Designing a nanobody against a Paenibacillus DUF2203 family protein

Target sequence: MNRRFFTPREANELLPFIREDIVRLQKTKREFVEIALKLREMRITHEQASKEPPEDDLFQMEASMEFLQMEAKTLSDSIRLKGAELKDVDHGLVDFPARINGEEVLLCWKQGEERIEFYHGRDDGFRGRRPIPEGLE

Starting nanobody, numbered sequentially along the chain: EVQLVESGGGVVQPGGSLRLSCVASRITLSSFNIAWYRQTPGNQRDWLATIQLFQEDTYADSVKGRFTVSRDNAKNTVYLQMNSLRPEDTALYYCRDEKNNYWGQGTLVTVSS

In silico complex, binder last:
């Protein structure tokens, strides 16, 4: 499948759908972490009491975690199929391949920002991002 | 107390494979952001790979295509699958909790004929 290159306008038009996917992915991650923490706490408690955890509870918790992993993959695939690159789930960092002045770059968005206004080189990362030149659209 | 324990190191011939394990105990959120490093005789620790929950794994160029990270959340364990091993992969291998900067004690990998 061909790699998509975005103009700032095209990336901004996609942004509402990316936002929705990110929020759902973050919710999925919180649910997964909550179950993982409960599972770990249960195992520690039973180990201290020299008892095995209830087998049915372990199975249900593990199955829920597997389901949440599948859901997370579906959401991350949704972002990738739109042509975006998910960089950080917790902070909501998403990059969009683009060309500026003939150079391949990444348009950069962080959750909480109203619009995509920054870019960086592939190796520069979020910390190296610069404002998109005025007049590009 | 929080501990990371590496295992699975050993002696292997060039071209062989090994799977390292990193078992986290008493770590809650930190077990979900784990990286592998190695330390060679030159006393440098080199980053190899990082696994984060629900994000794409990342790899150093030197191991990309040969090493793969994976996770077993039920066992609170992260793995480093090392294929096509070379003599220069001989090192002490560590896992690290990237968020809390906690290191394991390391497992030795020796690649020699």
């Amino acid at each position: 499948m061909n790699r998509r290159f975005f103009t700032p306008r095209e990336a901004n038009e996609l942004l509402p759908f990316i936002r929705e996917d990110i929020v759902r992915l973050q919710k999925t991650k919180r649910e997964f972490v909550e179950i993982a923490l409960k599972l770990r706490e249960m195992r520690i408690t039973h180990e201290q009491a020299s008892k095995e955890p209830p087998e049915d509870d372990l199975f249900q918790m593990e199955a829920s975690m597997e389901f949440l992993q599948m859901e997370a993959k579906t959401l991350s695939d949704s972002i990738r199929l739109k042509g975006a690159e998910l960089k950080d789930v917790d902070h909501g960092l998403v990059d969009f391949p683009a060309r500026i002045n003939g150079e391949e770059v990444l348009l950069c968005w962080k959750q909480g920002e109203e619009r995509i206004e920054f870019y960086h080189g592939r190796d520069d990362g979020f910390r190296g991002r610069r404002p998109i030149p005025e007049g590009l659209e | 107390e929080v501990q990371l324990v590496e295992s699975g190191g050993g002696v292997v011939q060039p071209g062989g494979s090994l799977r390292l394990s990193c078992v986290a105990s008493r770590i809650t959120l930190s077990s979900f952001n784990i990286a592998w490093y190695r330390q060679t005789p030159g006393n440098q620790r080199d980053w190899l790979a990082t696994i984060q929950l629900f994000q794409e794994d990342t790899y150093a160029d030197s191991v990309k295509g040969r090493f793969t990270v994976s996770r077993d959340n039920a066992k609170n364990t992260v793995y480093l699958q090392m294929n096509s091993l070379r003599p220069e992969d001989t090192a002490l291998y560590y896992c690290r909790d990237e968020k809390n900067n906690y290191w394991g004690q390391g497992t030795l990998v020796t690649v020699s004929s």

All structures and binding effects here are model predictions, and experiments might show otherwise.

Problem. The first trial mutates the nanobody's leucine 29 to phenylalanine in CDR1, plus leucine 53 to tyrosine and phenylalanine 54 to leucine in CDR2. How does it fare?

Solution. It ranks lower than its parent sequence, the starting design. Originally, Leu29 meets target Val33, Leu53 meets target Lys29 and Phe32, and Phe54 lies against the helical residues Leu25, Thr28, Lys29, Phe32, Gln69 and Ala72. The variant cannot be placed reliably, perhaps because these hydrophobic contacts depend on shape.

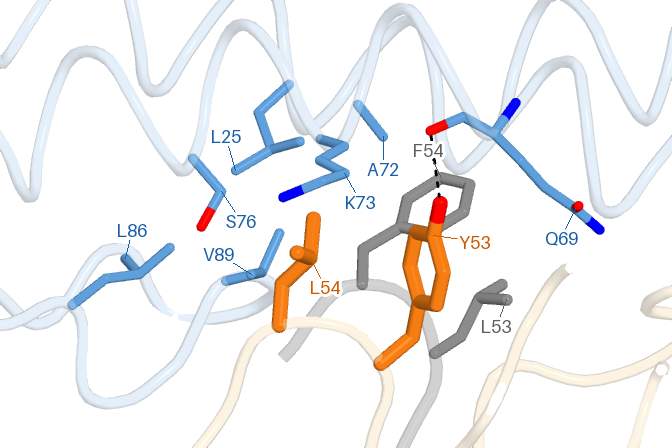
Phenylalanine 54 to leucine and leucine 53 to tyrosine near target Leu25, Gln69 and Ala72, with old side chains gray, new ones orange and target residues blue. Here and below, any dashes link polar atoms that lie close in one sampled model; the text follows the consensus of the predictions, so the two can differ.

Problem. What follows from arginine 26 to methionine and phenylalanine 32 to methionine, both in CDR1?

Solution. The ranking hardly moves, so the parent stays. Either residue at 26 only grazes target Arg40. Met32 loses the ring's contacts with target Phe32 and Ala36, suggesting these are dispensable.

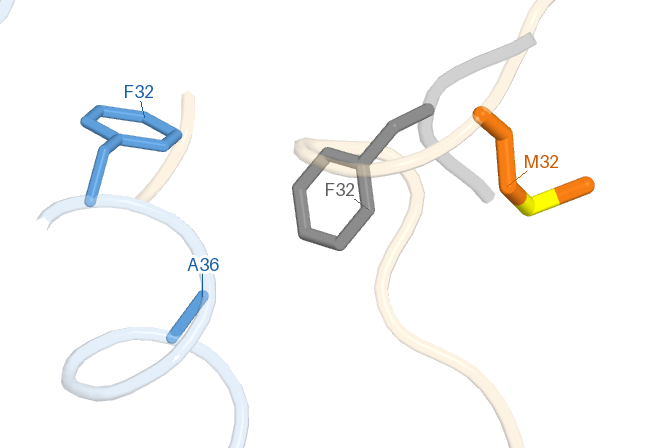
Phenylalanine 32 to methionine beside target Phe32 and Ala36.

Problem. How does threonine 28 to methionine in CDR1 do alongside phenylalanine 54 to isoleucine?

Solution. It scores below the parent, with an uncertain placement. The binder's Thr28 had no lasting contact, so suspicion falls on position 54, where branched isoleucine may cover less surface than a flat ring.

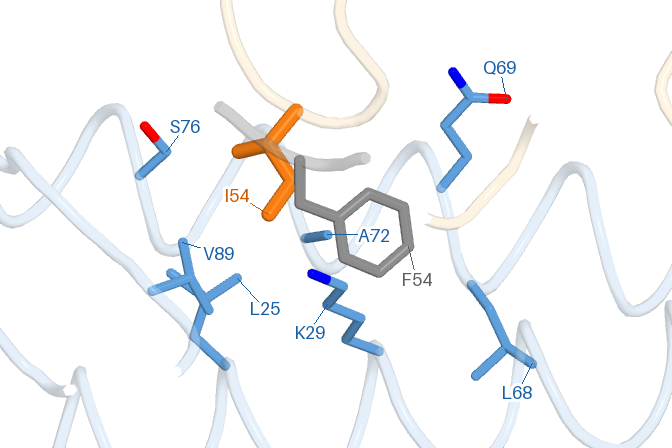
Phenylalanine 54 to isoleucine near target Leu25, Lys29 and Ala72.

Problem. What happens with leucine 53 to isoleucine and glutamine 55 to arginine in CDR2?

Solution. Predicted affinity decreases, and no dependable binding mode emerges. Gln55 had hydrogen-bonded to the backbone of target Lys87 and Val89 while resting against Asp88 and Val89. Arginine may fit poorly there despite the nearby acid, or isoleucine may disturb the packing at 53.

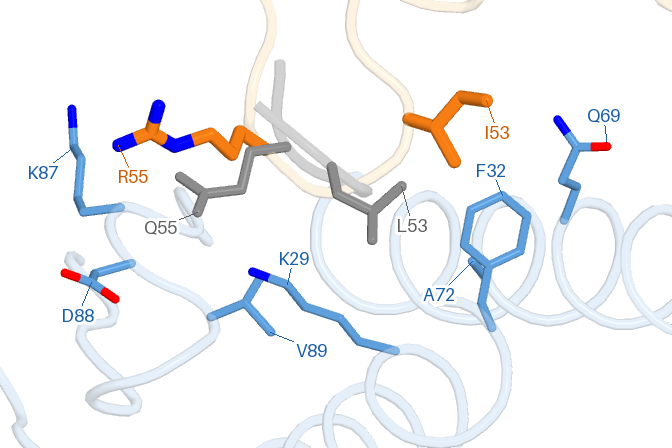
Glutamine 55 to arginine and leucine 53 to isoleucine near target Phe32, Lys87 and Asp88.

Problem. Where does leucine 53 to methionine with phenylalanine 54 to tyrosine rank?

Solution. It comes out behind in the prediction, without a clear placement. Tyrosine keeps the ring but may push a hydroxyl into a snug site, while flexible methionine could fit target Lys29 and Phe32 less well.

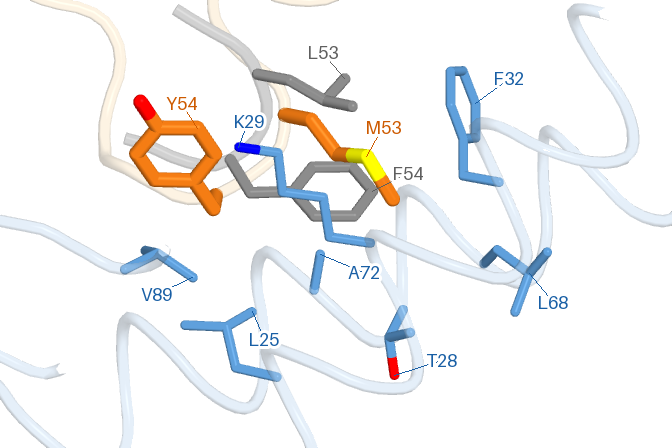
Phenylalanine 54 to tyrosine and leucine 53 to methionine near target Leu25, Lys29 and Phe32.

Problem. What about threonine 28 to asparagine with phenylalanine 54 to leucine?

Solution. Computed binding goes down, and the complex is again uncertain. Losing the ring that reaches from target Leu25 to Ala72 is the likelier cause, although it is not tested alone.

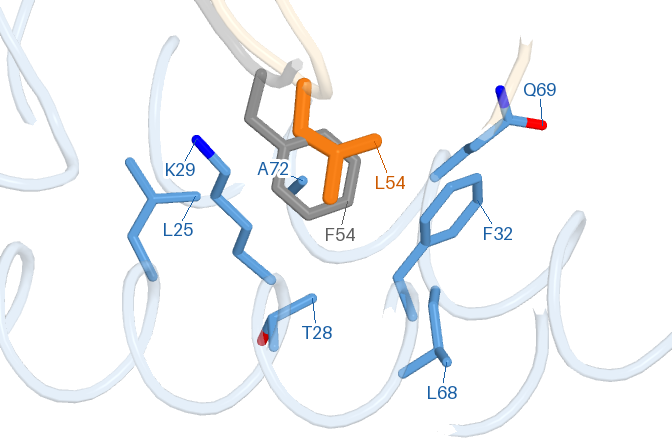
Phenylalanine 54 to leucine near target Leu25, Phe32 and Ala72.

Problem. How does CDR1 respond to isoleucine 27 to phenylalanine, threonine 28 to alanine and serine 30 to valine?

Solution. This variant ranks higher and becomes the parent sequence. Ile27 only brushed target Arg40, whereas Phe27 and Ala28 both lightly touch Leu37 and Arg40. Val30 settles against target Phe32, where serine had no stable contact. Added nonpolar surface along the helix plausibly helps, but the credit cannot be divided.

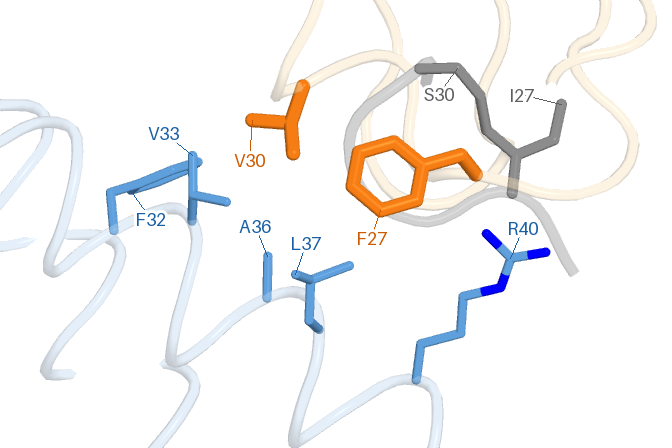
Isoleucine 27 to phenylalanine and serine 30 to valine near target Phe32, Leu37 and Arg40.

Problem. What does glutamine 55 to isoleucine do alone?

Solution. Predicted affinity is essentially unchanged, and Gln55 stays. Isoleucine gives up the backbone hydrogen bonds but lies along target Leu86, Lys87, Asp88 and Val89, a strand and the loop after it. Wider packing apparently offsets the loss.

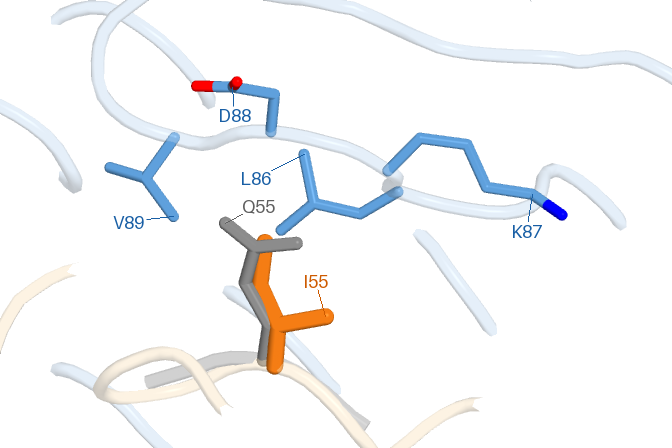
Glutamine 55 to isoleucine beside target Leu86, Lys87, Asp88 and Val89.

Problem. How does phenylalanine 54 to arginine fare with lysine 99 to phenylalanine in CDR3?

Solution. It scores far below the parent and cannot be positioned with confidence. Lys99 had no regular target contact, so the likelier trouble is forcing a charge into Phe54's largely nonpolar site, beside target Lys29.

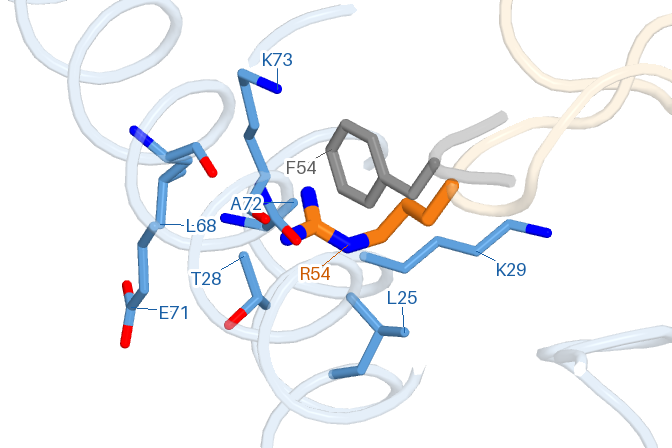
Phenylalanine 54 to arginine, overlaid on the parent's pose, near target Leu25, Lys29 and Ala72.

Problem. What is the effect of glutamine 52 to glutamate in CDR2?

Solution. The two rank about level, and the parent is kept. A faint contact with target Asp88 disappears, while the binder's Ser31 gains one with target Val33. Position 52 seems peripheral.

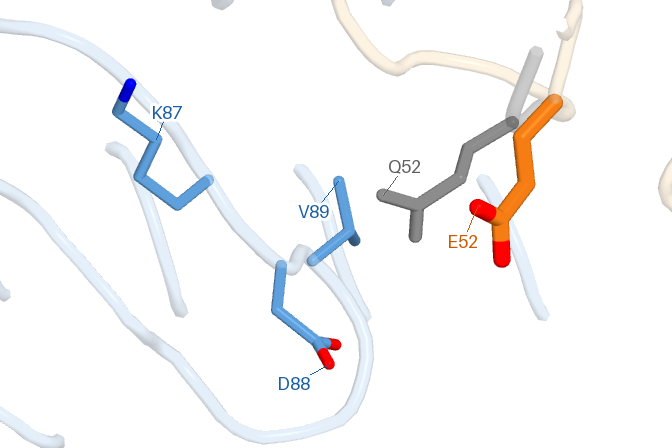
Glutamine 52 to glutamate near target Lys87, Asp88 and Val89.

Problem. What comes of phenylalanine 32 to arginine in the binder?

Solution. Predicted affinity increases greatly, and Arg32 is carried forward. By now Phe32 has no persistent target contact, and arginine makes none either. Elsewhere, Val30 gains target Ala36, Ser31 gains target Val33, and Ser25 loses a backbone hydrogen bond to target Arg40. CDR1 may settle differently, but the contacts do not explain so large a gain.

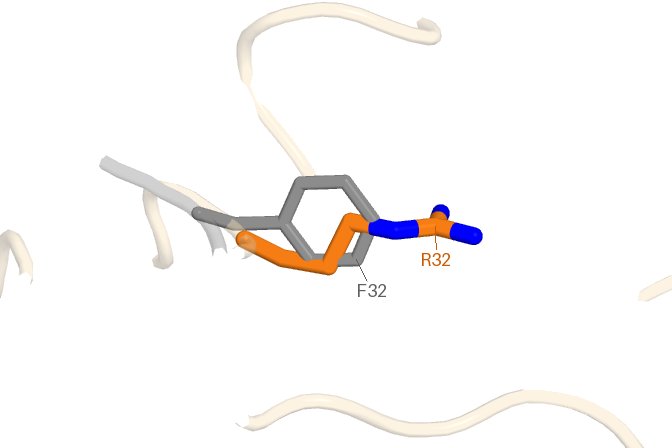
Phenylalanine 32 to arginine, with no target residue close enough to draw.

Problem. Where do phenylalanine 27 to glutamine, valine 30 to aspartate and phenylalanine 54 to leucine leave the design?

Solution. They leave it far behind in the prediction, with no trustworthy placement. Aspartate puts a charge where Val30 met nonpolar target Phe32 and Ala36, and the rings at 27 and 54 are gone. Any of these could contribute.

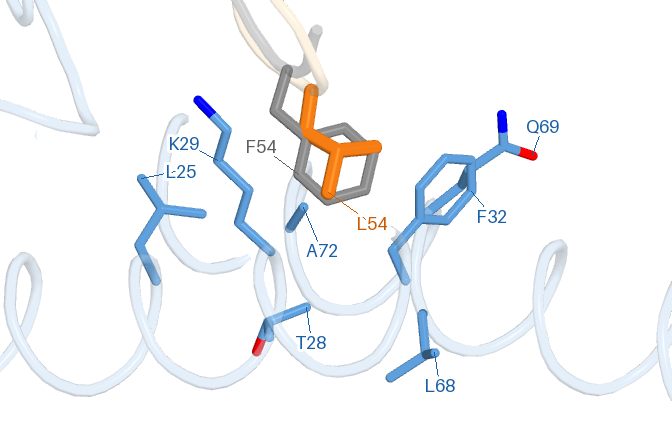
Phenylalanine 54 to leucine near target Leu25, Lys29 and Phe32.

Problem. What if serine 31 to aspartate in CDR1 accompanies glutamine 55 to isoleucine?

Solution. Computed binding goes up, and both mutations join the parent sequence. Asp31 keeps serine's contact with target Val33, and Ile55 again trades hydrogen bonds for packing from Leu86 to Val89. Ile55 was neutral earlier, which hints at Asp31, perhaps attracted by the helix's basic residues. However, that test used a different parent.

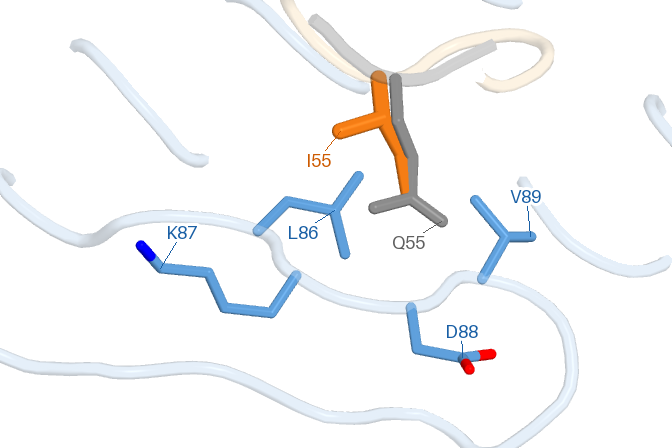
Glutamine 55 to isoleucine against target Leu86, Lys87, Asp88 and Val89.

Problem. How do phenylalanine 27 to isoleucine, asparagine 33 to isoleucine in CDR1 and glutamine 52 to aspartate combine?

Solution. The result roughly ties with the parent, which stays. Ile27 forms a backbone hydrogen bond to target Arg40, Asp52 drops a slight contact with target Lys87, and neither residue at 33 engages the target consistently.

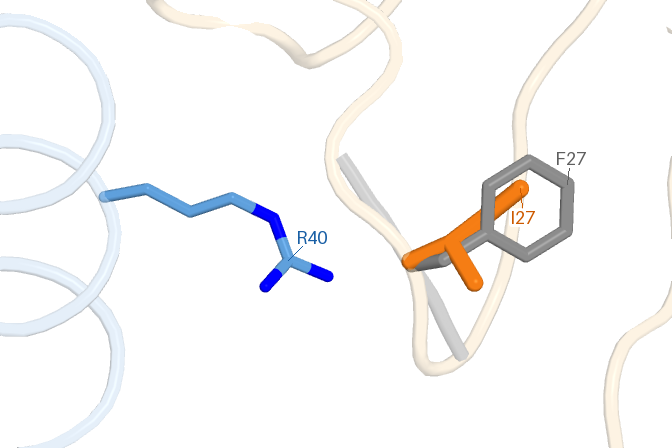
Phenylalanine 27 to isoleucine beside target Arg40.

Problem. What about only phenylalanine 27 to isoleucine and glutamine 52 to aspartate?

Solution. This pair ranks lower. Ile27 merely skims target Arg40, and Asp52 again loses target Lys87. Comparison with the previous trial suggests that Ile33 compensates indirectly, perhaps by shaping the loop.

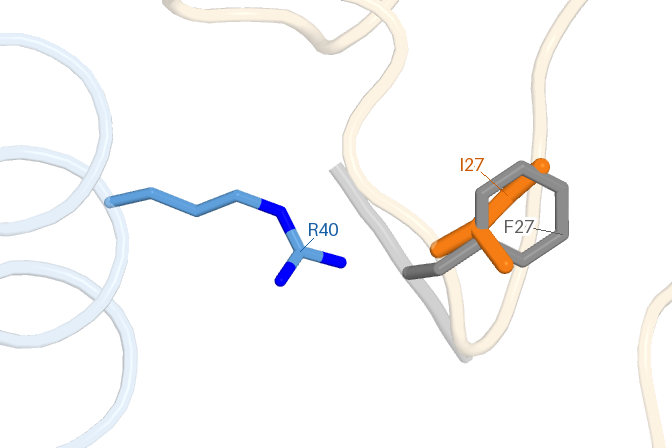
Phenylalanine 27 to isoleucine near target Arg40.

Problem. What happens when threonine 58 to asparagine in CDR2 joins phenylalanine 27 to isoleucine and glutamine 52 to aspartate?

Solution. Predicted affinity decreases sharply. Ile27 still grazes target Arg40, and Asp52 now brushes target Lys29 instead of Lys87. Asn58 seems to deepen the loss, but neither it nor threonine holds a target contact, so the reason is unclear.

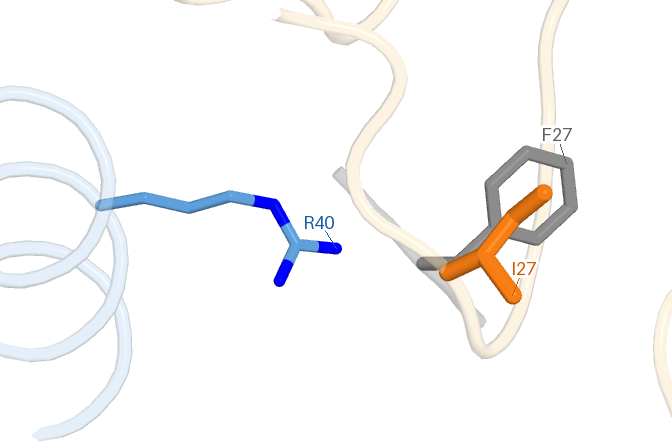
Phenylalanine 27 to isoleucine, shown with target Arg40.

The best design carries Phe27, Ala28, Val30, Asp31, Arg32 and Ile55. It ranks far above the start and has a confidently predicted interface.

Final sequence: EVQLVESGGGVVQPGGSLRLSCVASRFALVDRNIAWYRQTPGNQRDWLATIQLFIEDTYADSVKGRFTVSRDNAKNTVYLQMNSLRPEDTALYYCRDEKNNYWGQGTLVTVSS

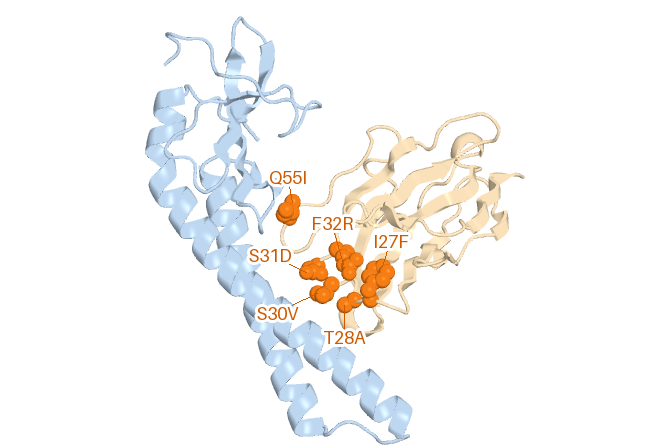
The final complex, with the target pale blue, the binder pale orange and side chains that differ from the start as orange spheres.

The predictions favor a mainly hydrophobic grip on this target's helices. Binder position 54 appears to need phenylalanine between target Leu25, Phe32 and Ala72, with leucine at 53 against target Lys29 and Phe32. A compact nonpolar residue at 30 suits target Phe32 and Ala36, while aspartate at 31 is accommodated beside target Val33. Position 55 accepts either hydrogen-bonding glutamine or closely packed isoleucine near target Lys87 and Val89. Arginine is strongly favored over phenylalanine at binder position 32, despite making no lasting contact.

The predictions discourage replacing Leu53 or Phe54, or placing a charge at 30 or 54, although each such mutation was tested only in combination with others.